# A nanobody interface on a Salipiger Tat signal domain protein

A phenylalanine at the end of a helix marks the site considered here, offering its aromatic ring between two glycines, with leucines and a glutamate nearby. The target is a Tat (twin-arginine translocation) pathway signal sequence domain protein from Salipiger, and the binder is a 112-residue nanobody. All structures and binding changes described here are computed, and none has been measured.

Target sequence: MRHQDAGALTGAPVPMCEPGGLVIGSGFVAGAGWAMELAHLAPGHMASLILLARDLYPHGALHDEAYARALLGYDRAREAPEVATGIAMLDAAALGFGYRRYVDMPETLRAGLRQEIPDCAFLARLRRELVTGLYGQPEACAAL

Starting nanobody: EVQLVESGGGLVQAGGSLRLSCVASGIDISDHIMAWYRQPPGNERDWVATIFGSLLNYADSVKGRFTVSRDNAKNTLYLQMNSLEPEDTATYYCWDANNDIWGQGTLVTVSS

This is the structural model for those sequences.
């Protein structure tokens, strides 16, 4: 089930801000008018994935919720460690550029970084999953 | 086995220039994320500049005055420092982010 009130899952919302206006808490990620409960992914990793997905396939007409839906297949015991490792790789690169995390970098630096790092299994899979996950949604068909 | 050795530091007047070098041995740094940091006397290390392939980034305090570059044939990272200010006085370190290896540092002193 992809929609839940963030307050209902954890009591009062915890105002933990992420770039792009996302809020994370214990076991959930939320944005304006939507929330998603996570079984296996750390909420911070899902928030990072949403930004990364938007970097890879920028569509101003799609809300972050559509990106979250496309990424929900990663919320599994087998996939969550792969995400954690992939995000850690990007965060390590960000540290070399003076930022604590990939998501803290300005958009132009994130774009440059993605062009310089080798296409690894994590990024290759993410690109493939996003094509199906984003463009198979009714919202993408209606908006694009 | 793997070493980074900085050189080129010294005493320079405000407004002057210096070029720092960081020679790598035991590794090929051409596809690594390489950075310069500096540690002012009595302070923590501060990030200065980073190079990765064609991607460059600079701390706001040095932007427009410092240029990071590398020479892959010499396996060497450079920092060209222009329009130096007394606030640039620090020990400058080369860092290989891929291996988490630091050089020994080279002291830059900028006098008024």
């Amino acid at each position: 089930m992809r929609h839940q009130d963030a307050g209902a899952l954890t009591g009062a919302p915890v105002p933990m801000c992420e770039p792009g206006g996302l809020v994370i808490g214990s076991g959930f990620v939320a944005g304006a008018g939507w929330a998603m409960e996570l079984a296996h992914l750390a909420p911070g990793h899902m928030a990072s994935l949403i930004l990364l997905a938007r970097d890879l396939y920028p569509h101003g007409a799609l809300h972050d919720e559509a990106y979250a839906r496309a990424l929900l297949g990663y919320d599994r015991a087998r996939e969550a460690p792969e995400v954690a490792t992939g995000i850690a790789m990007l965060d390590a690169a960000a540290l070399g550029f003076g930022y604590r995390r990939y998501v803290d970098m300005p958009e132009t630096l994130r774009a440059g970084l993605r062009q310089e790092i080798p296409d690894c299994a994590f990024l290759a899979r993410l690109r493939r999953e996003l094509v199906t996950g984003l463009y198979g949604q009714p919202e993408a068909c209606a908006a694009l | 086995e793997v070493q980074l050795v900085e050189s080129g530091g010294g005493l320079v007047q405000a407004g002057g220039s210096l070029r720092l070098s960081c020679v790598a041995s035991g590794i090929d740094i051409s596809d690594h994320i390489m950075a310069w940091y500096r540690q002012p006397p009595g302070n923590e290390r501060d990030w200065v500049a980073t190079i990765f392939g064609s991607l460059l980034n600079y701390a706001d305090s040095v932007k427009g005055r410092f240029t990071v570059s590398r020479d892959n044939a010499k396996n060497t990272l450079y920092l060209q420092m222009n329009s130096l200010e007394p606030e640039d006085t620090a020990t400058y370190y080369c860092w290989d982010a891929n291996n988490d290896i630091w050089g020994q540092g080279t002291l830059v002193t900028v006098s008024s």

Residues are numbered sequentially along each chain, without an antibody numbering scheme. In the starting complex, the target's Phe97 is surrounded by the binder's Ile33 in CDR1, Trp47 in the framework, and Thr50, Phe52, Leu55 and Asn57 in CDR2. Each variant is made from, and compared with, the parent sequence, meaning the best design so far.

## The target backbone and the surroundings of its Phe97

Introducing arginine in place of Gly53 and glutamine in place of Ala97 into the binder raises its predicted affinity. In CDR2, Gly53 only grazes the target's Glu116, whereas arginine lies against it and hydrogen-bonds to its backbone. In CDR3, alanine hardly reaches the target's Gly96, whereas the longer glutamine hydrogen-bonds to the backbone there and at Ala92. These gains apparently outweigh two binder losses, Ile33's packing on Gly96 and Ser54's backbone hydrogen bond to Glu116. Both substitutions are carried forward, their separate shares unresolved.

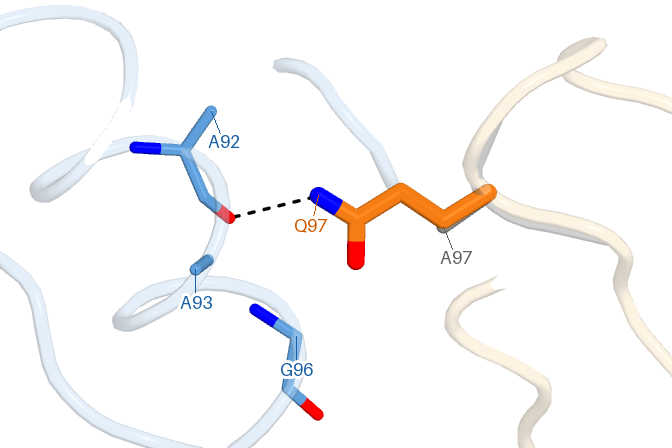
Glutamine in place of Ala97 near target Ala92, Ala93 and Gly96, with the old side chain gray, the new one orange and target residues blue. The close-ups each come from a single predicted structure, whose polar contacts are dashed; the text counts only contacts that most of the models share.

The main point about serine in place of Thr50 with phenylalanine in place of Leu55 is that the pair greatly weakens the modelled interaction. In the parent sequence, Thr50 rests on the target's Gly96 and Phe97 and hydrogen-bonds to the Gly96 backbone, while Leu55 fits against the target's Phe97, Leu109, Gly112 and Leu113. The variant cannot be placed reliably on the target, so the missing threonine methyl group, the bulkier ring or both could be responsible.

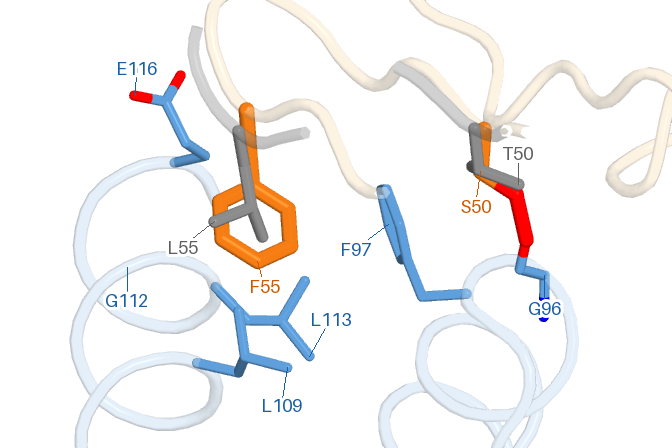
Serine in place of Thr50 and phenylalanine in place of Leu55, with target Gly96, Phe97, Leu109 and Leu113.

Our model suggests that phenylalanine in place of both Thr50 and Trp95 severely hinders recognition of the target. The binder's Trp95, in CDR3, has no persistent target contact, while a ring at position 50 removes the hydroxyl and adds bulk beside the target's Gly96. Position 50 is the likelier cause, but the substitutions are not separated and no dependable complex emerges.

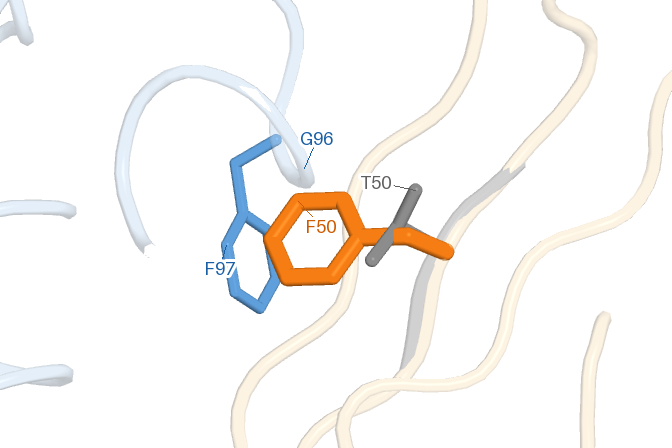
Phenylalanine in place of Thr50, with target Gly96 and Phe97.

The variant with glycine in place of Asn57 is predicted to be better able to bind the target. Asparagine hydrogen-bonds to the backbone of the target's Phe97 and packs against Phe97 and Leu109, both of which glycine merely brushes. The binder's Ile33 regains its packing on the target's Gly96, but the contacts alone do not explain the gain. Glycine may relieve crowding or backbone strain in CDR2. It joins Arg53 and Gln97 in the parent sequence.

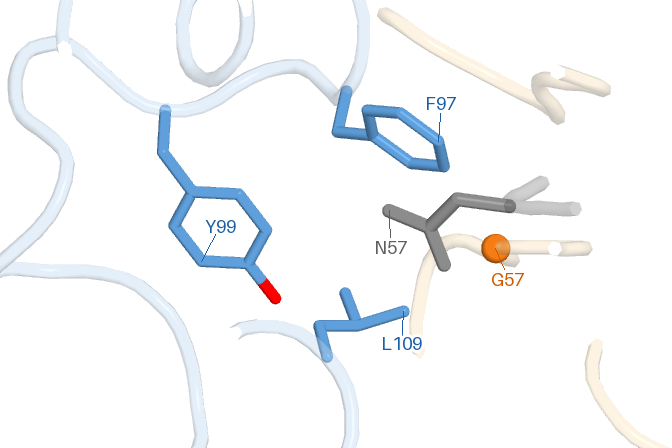
Glycine in place of Asn57, with target Phe97, Tyr99 and Leu109.

If tryptophan is introduced in place of Thr50, the predicted result is a large impairment of binding. Threonine's close fit to the target's Gly96 and Phe97 gives way to an uncertain binding geometry. A position so near the target backbone probably has no room for an indole, and Thr50 is retained.

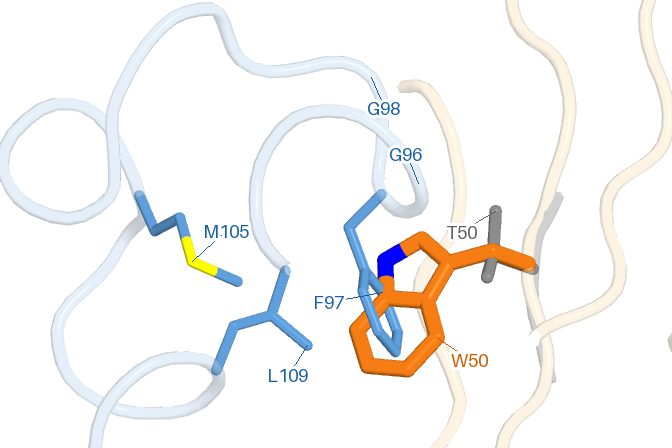
Tryptophan in place of Thr50, with target Gly96, Phe97, Gly98, Met105 and Leu109.

## CDR2 and the target helix bearing Glu116

Introducing leucine in place of Phe52 and isoleucine in place of Arg53 lowers the binder's predicted affinity. Phe52 spans the target's Phe97, Leu113, Glu116 and Ile117, but the smaller leucine keeps only Phe97 and Glu116. Isoleucine still leans on Glu116 without arginine's hydrogen bond. New backbone hydrogen bonds from the binder's Ser54 and Leu55 to Glu116 seem insufficient compensation.

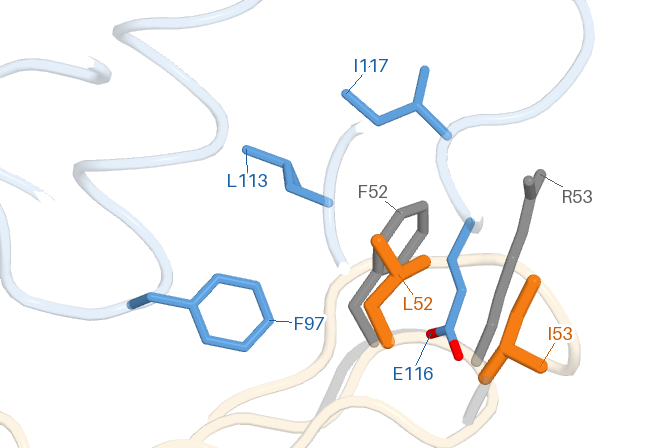
Leucine in place of Phe52 and isoleucine in place of Arg53, with target Phe97, Leu113, Glu116 and Ile117.

What matters about glycine in place of both Arg53 and Ser54 is that it weakens the computed interaction. Position 53 loses its packing and hydrogen bond at the target's Glu116, and position 54 now bonds to that glutamate through its backbone instead of a hydroxyl. Adjacent glycines may also make the loop more costly to order.

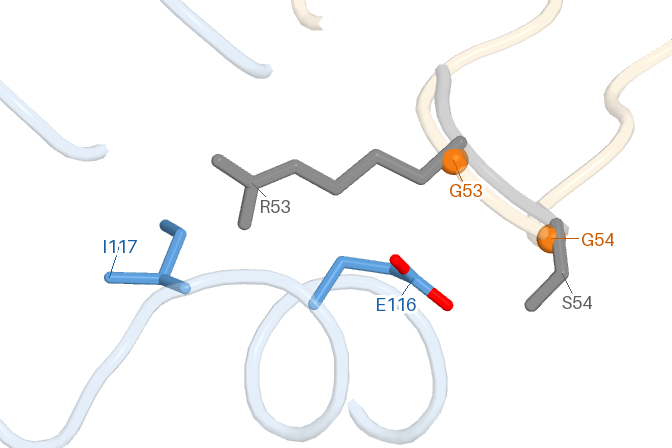
Glycine in place of both Arg53 and Ser54, with target Glu116 and Ile117.

Our model suggests that arginine in place of Ser54 has little effect on recognition of the target. Serine's hydrogen bond to the target's Glu116 is exchanged for packing against the same residue, apparently an even trade. The added positive charge brings no evident advantage, and the parent sequence keeps serine.

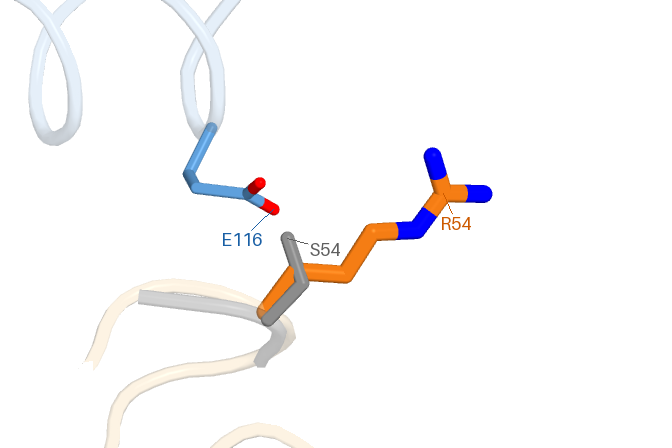
Arginine in place of Ser54, with target Glu116.

The variant with tyrosine in place of Phe52 and phenylalanine in place of Leu55 is expected to be far less able to bind. Tyrosine holds the target's Leu113, Glu116 and Ile117 but loses Phe97. Phe55 keeps leucine's partners and adds Glu116, and the binder's Trp95 now meets the target's Gly96. The enlarged side chains may disturb the fit around Phe97 despite the added contacts, though neither can be blamed alone.

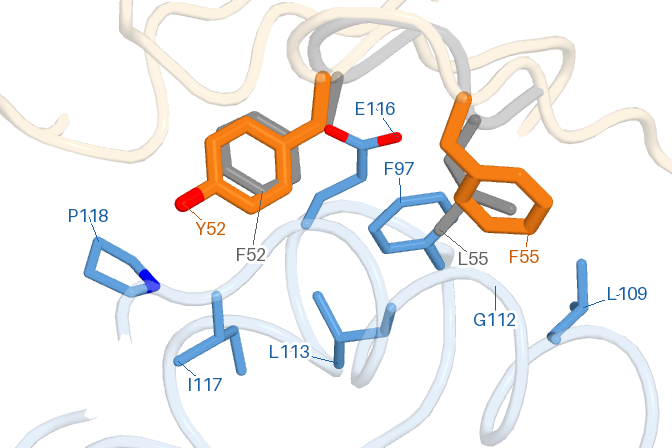
Tyrosine in place of Phe52 and phenylalanine in place of Leu55, with target Phe97, Leu109, Leu113, Glu116 and Ile117.

If glycine is introduced in place of Arg53 and phenylalanine in place of Gly57, the prediction is a severe impairment. The parent sequence has Arg53 bonded to the target's Glu116 and Gly57 skimming its Phe97 and Leu109, while the variant yields no trustworthy arrangement. Other designs with Gly53 do form a defined complex, which suggests that bulk at position 57 adds to the damage.

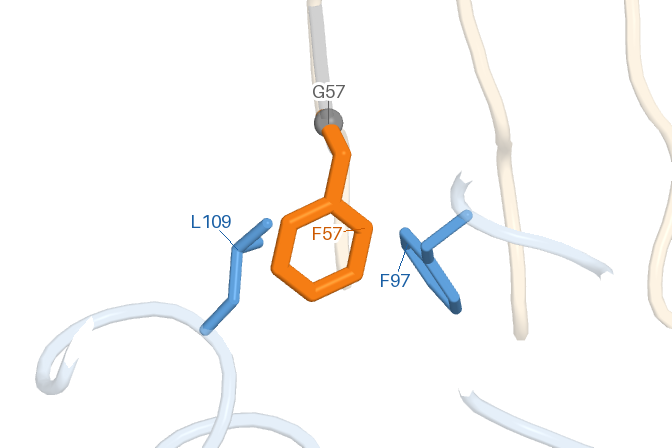
Phenylalanine in place of Gly57, with target Phe97 and Leu109.

## CDR1 and the turn of CDR2

Introducing asparagine in place of Ile33 and proline in place of Ser54 sharply lowers predicted affinity. Isoleucine covers the target's Ala93 and Gly96, a small nonpolar surface that the polar asparagine scarcely reaches. Proline sits against the target's Glu116 without serine's hydrogen bond, and the binder's Phe52 loses the target's Ile117. Poorer CDR1 packing and a constrained CDR2 backbone could both contribute.

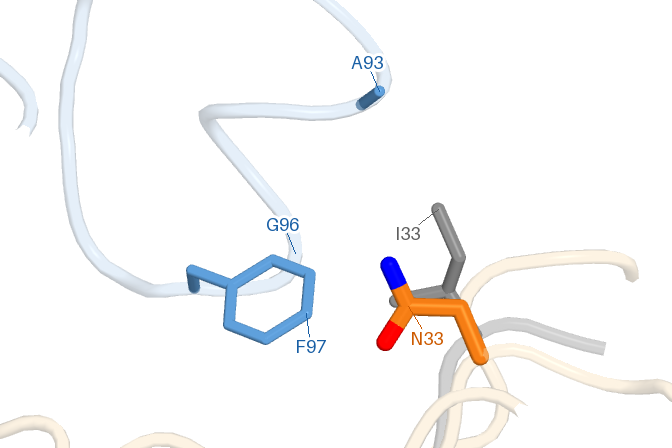
Asparagine in place of Ile33, with target Ala93, Gly96 and Phe97.

The point to note about tyrosine in place of Ile33 with tryptophan in place of Leu56 is that the pair weakens the modelled interaction. Tyrosine keeps the target's Ala93 but exchanges Gly96 for Phe97 and Leu113. Tryptophan, like leucine, remains at the fringe of the target's Phe97 and Leu109, and the binder's Ser54 switches from a side-chain to a backbone hydrogen bond with Glu116. The larger rings seem to rearrange the interface without improving its fit.

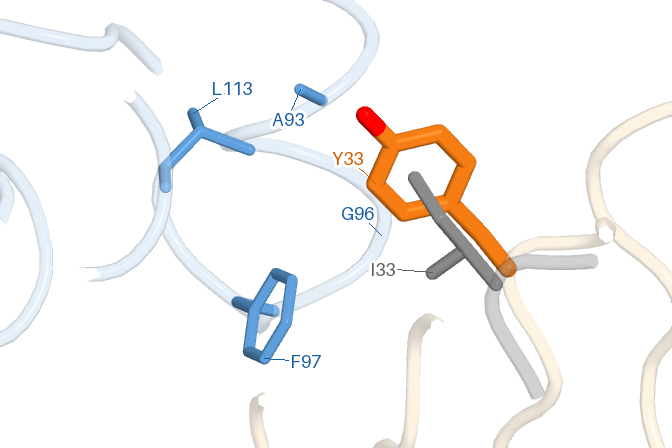
Tyrosine in place of Ile33, with target Ala93, Gly96, Phe97 and Leu113.

Our model suggests that glycine in place of Arg53 with arginine in place of Ser54 hinders recognition. Arg54 packs against the target's Glu116 and replaces serine's bond with a salt bridge and a backbone hydrogen bond, while Gly53 almost loses touch. Because arginine at position 54 is about neutral alone, the decline points to the loss of Arg53. Its placement against the target backbone appears to matter more than a nearby positive charge.

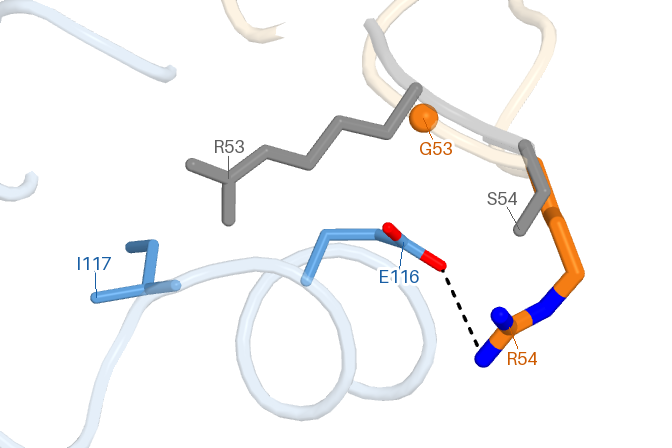
Glycine in place of Arg53 and arginine in place of Ser54, with target Glu116 and Ile117.

## The hydrophobic centre

The variant with valine in place of Phe52 and tyrosine in place of Leu56 is predicted to be much less able to bind. Its position on the target is uncertain, so new contacts cannot be assigned. Leu56 is peripheral, and valine is plausibly too short to bridge the target's Phe97 and Ile117 as phenylalanine does, although tyrosine may also contribute.

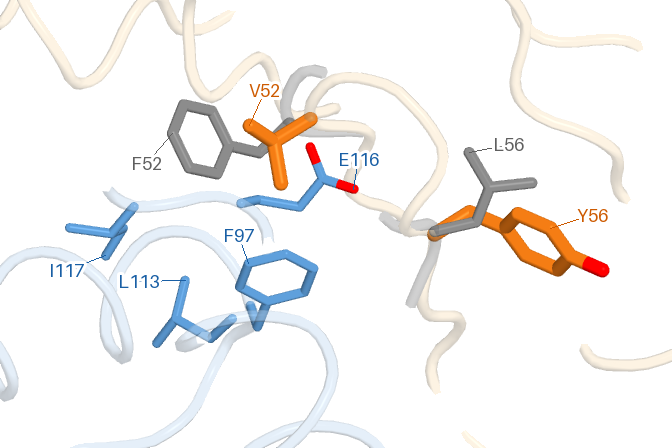
Valine in place of Phe52 and tyrosine in place of Leu56, with target Phe97, Leu113, Glu116 and Ile117.

If arginine is introduced in place of Leu55, computed binding is greatly impaired. Leucine occupies the nonpolar patch formed by the target's Phe97, Leu109, Gly112 and Leu113, and with arginine no convincing complex forms. Burying a long, charged side chain there is probably too costly.

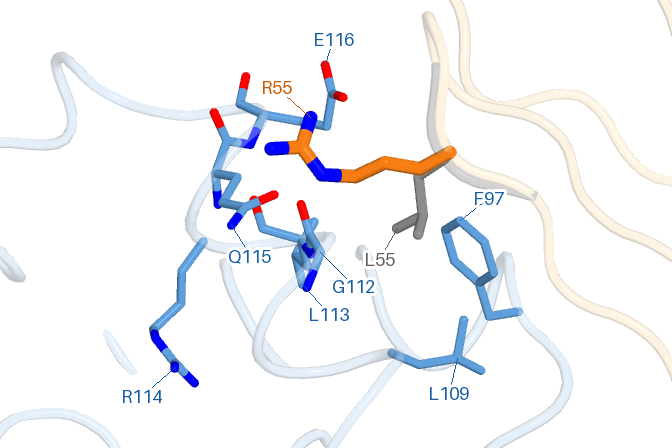
Arginine in place of Leu55, with target Phe97, Leu109, Gly112 and Leu113.

## The target helix from Ala92 to Phe97

Introducing histidine in place of Thr50 greatly lowers predicted affinity. No reliable binding mode replaces threonine's contacts with the target's Gly96 and Phe97. Histidine can donate a hydrogen bond, so polarity alone seems insufficient. As with phenylalanine and tryptophan, the ring is probably too large.

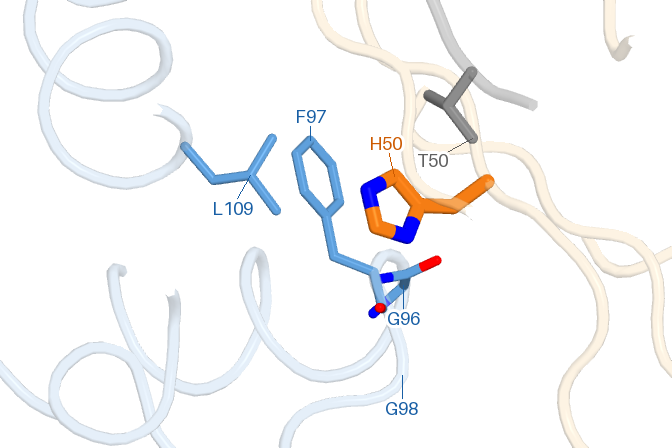
Histidine in place of Thr50, with target Gly96, Phe97, Gly98 and Leu109.

The essential feature of threonine in place of Arg53 with isoleucine in place of Gln97 is that the pair weakens the predicted interaction. Threonine hydrogen-bonds to the side chain of the target's Glu116, giving up arginine's backbone bond and packing. Isoleucine rests on the target's Gly96 but cannot reproduce glutamine's bond to the Ala92 backbone, and the binder's Ile33 shifts from Gly96 to the target's Phe97. Either lost bond to the backbone could underlie the decline.

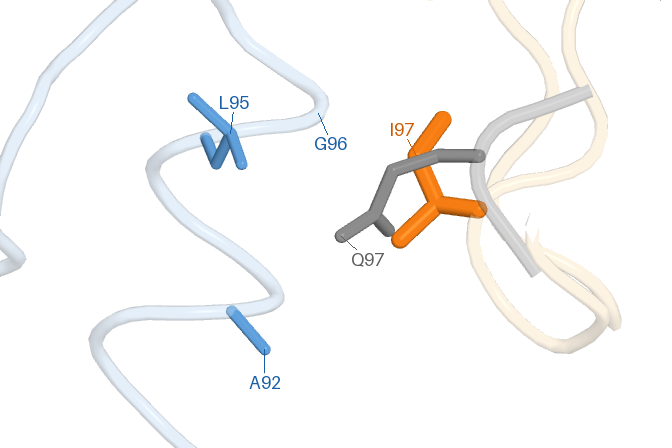
Isoleucine in place of Gln97, with target Ala92, Leu95 and Gly96.

## The interface as a whole

The best design carries arginine in place of Gly53, glycine in place of Asn57 and glutamine in place of Ala97. It is predicted to bind far better than the starting nanobody, with moderate confidence in the modelled interface.

Final nanobody: EVQLVESGGGLVQAGGSLRLSCVASGIDISDHIMAWYRQPPGNERDWVATIFRSLLGYADSVKGRFTVSRDNAKNTLYLQMNSLEPEDTATYYCWDQNNDIWGQGTLVTVSS

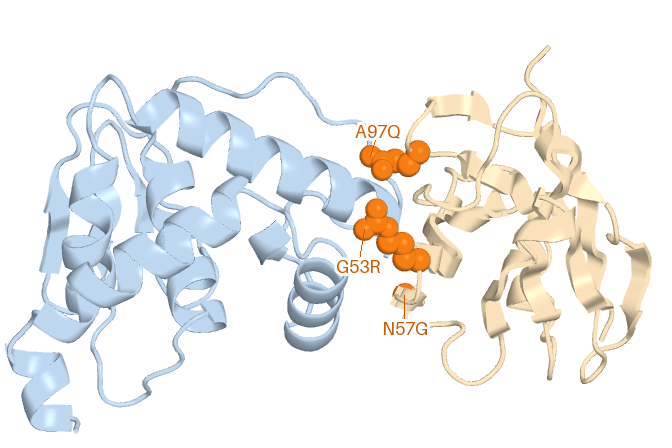
The final complex, with the target pale blue, the binder pale orange and side chains that differ from the start as orange spheres.

The predictions favor a closely fitted nonpolar surface around the target's Gly96 and Phe97, flanked by hydrogen bonds to the target backbone. On the binder, this means threonine at position 50, phenylalanine at 52 and leucine at 55, supported by Ile33 and by Trp47, which is never varied. At the edges, the long polar side chains of Arg53 and Gln97 reach the backbone of the target's Glu116 and Ala92, respectively. Binder position 57 does best as glycine, and position 54 accepts serine or arginine.

The predictions most directly disfavor rings at binder position 50 and arginine at 55. Paired substitutions also argue, less conclusively, against serine at 50, smaller side chains or tyrosine at 52, phenylalanine at 55 or 57, proline at 54, and asparagine or tyrosine at 33. On this target, modelled binding appears to depend more on the size and placement of each side chain than on accumulating contacts.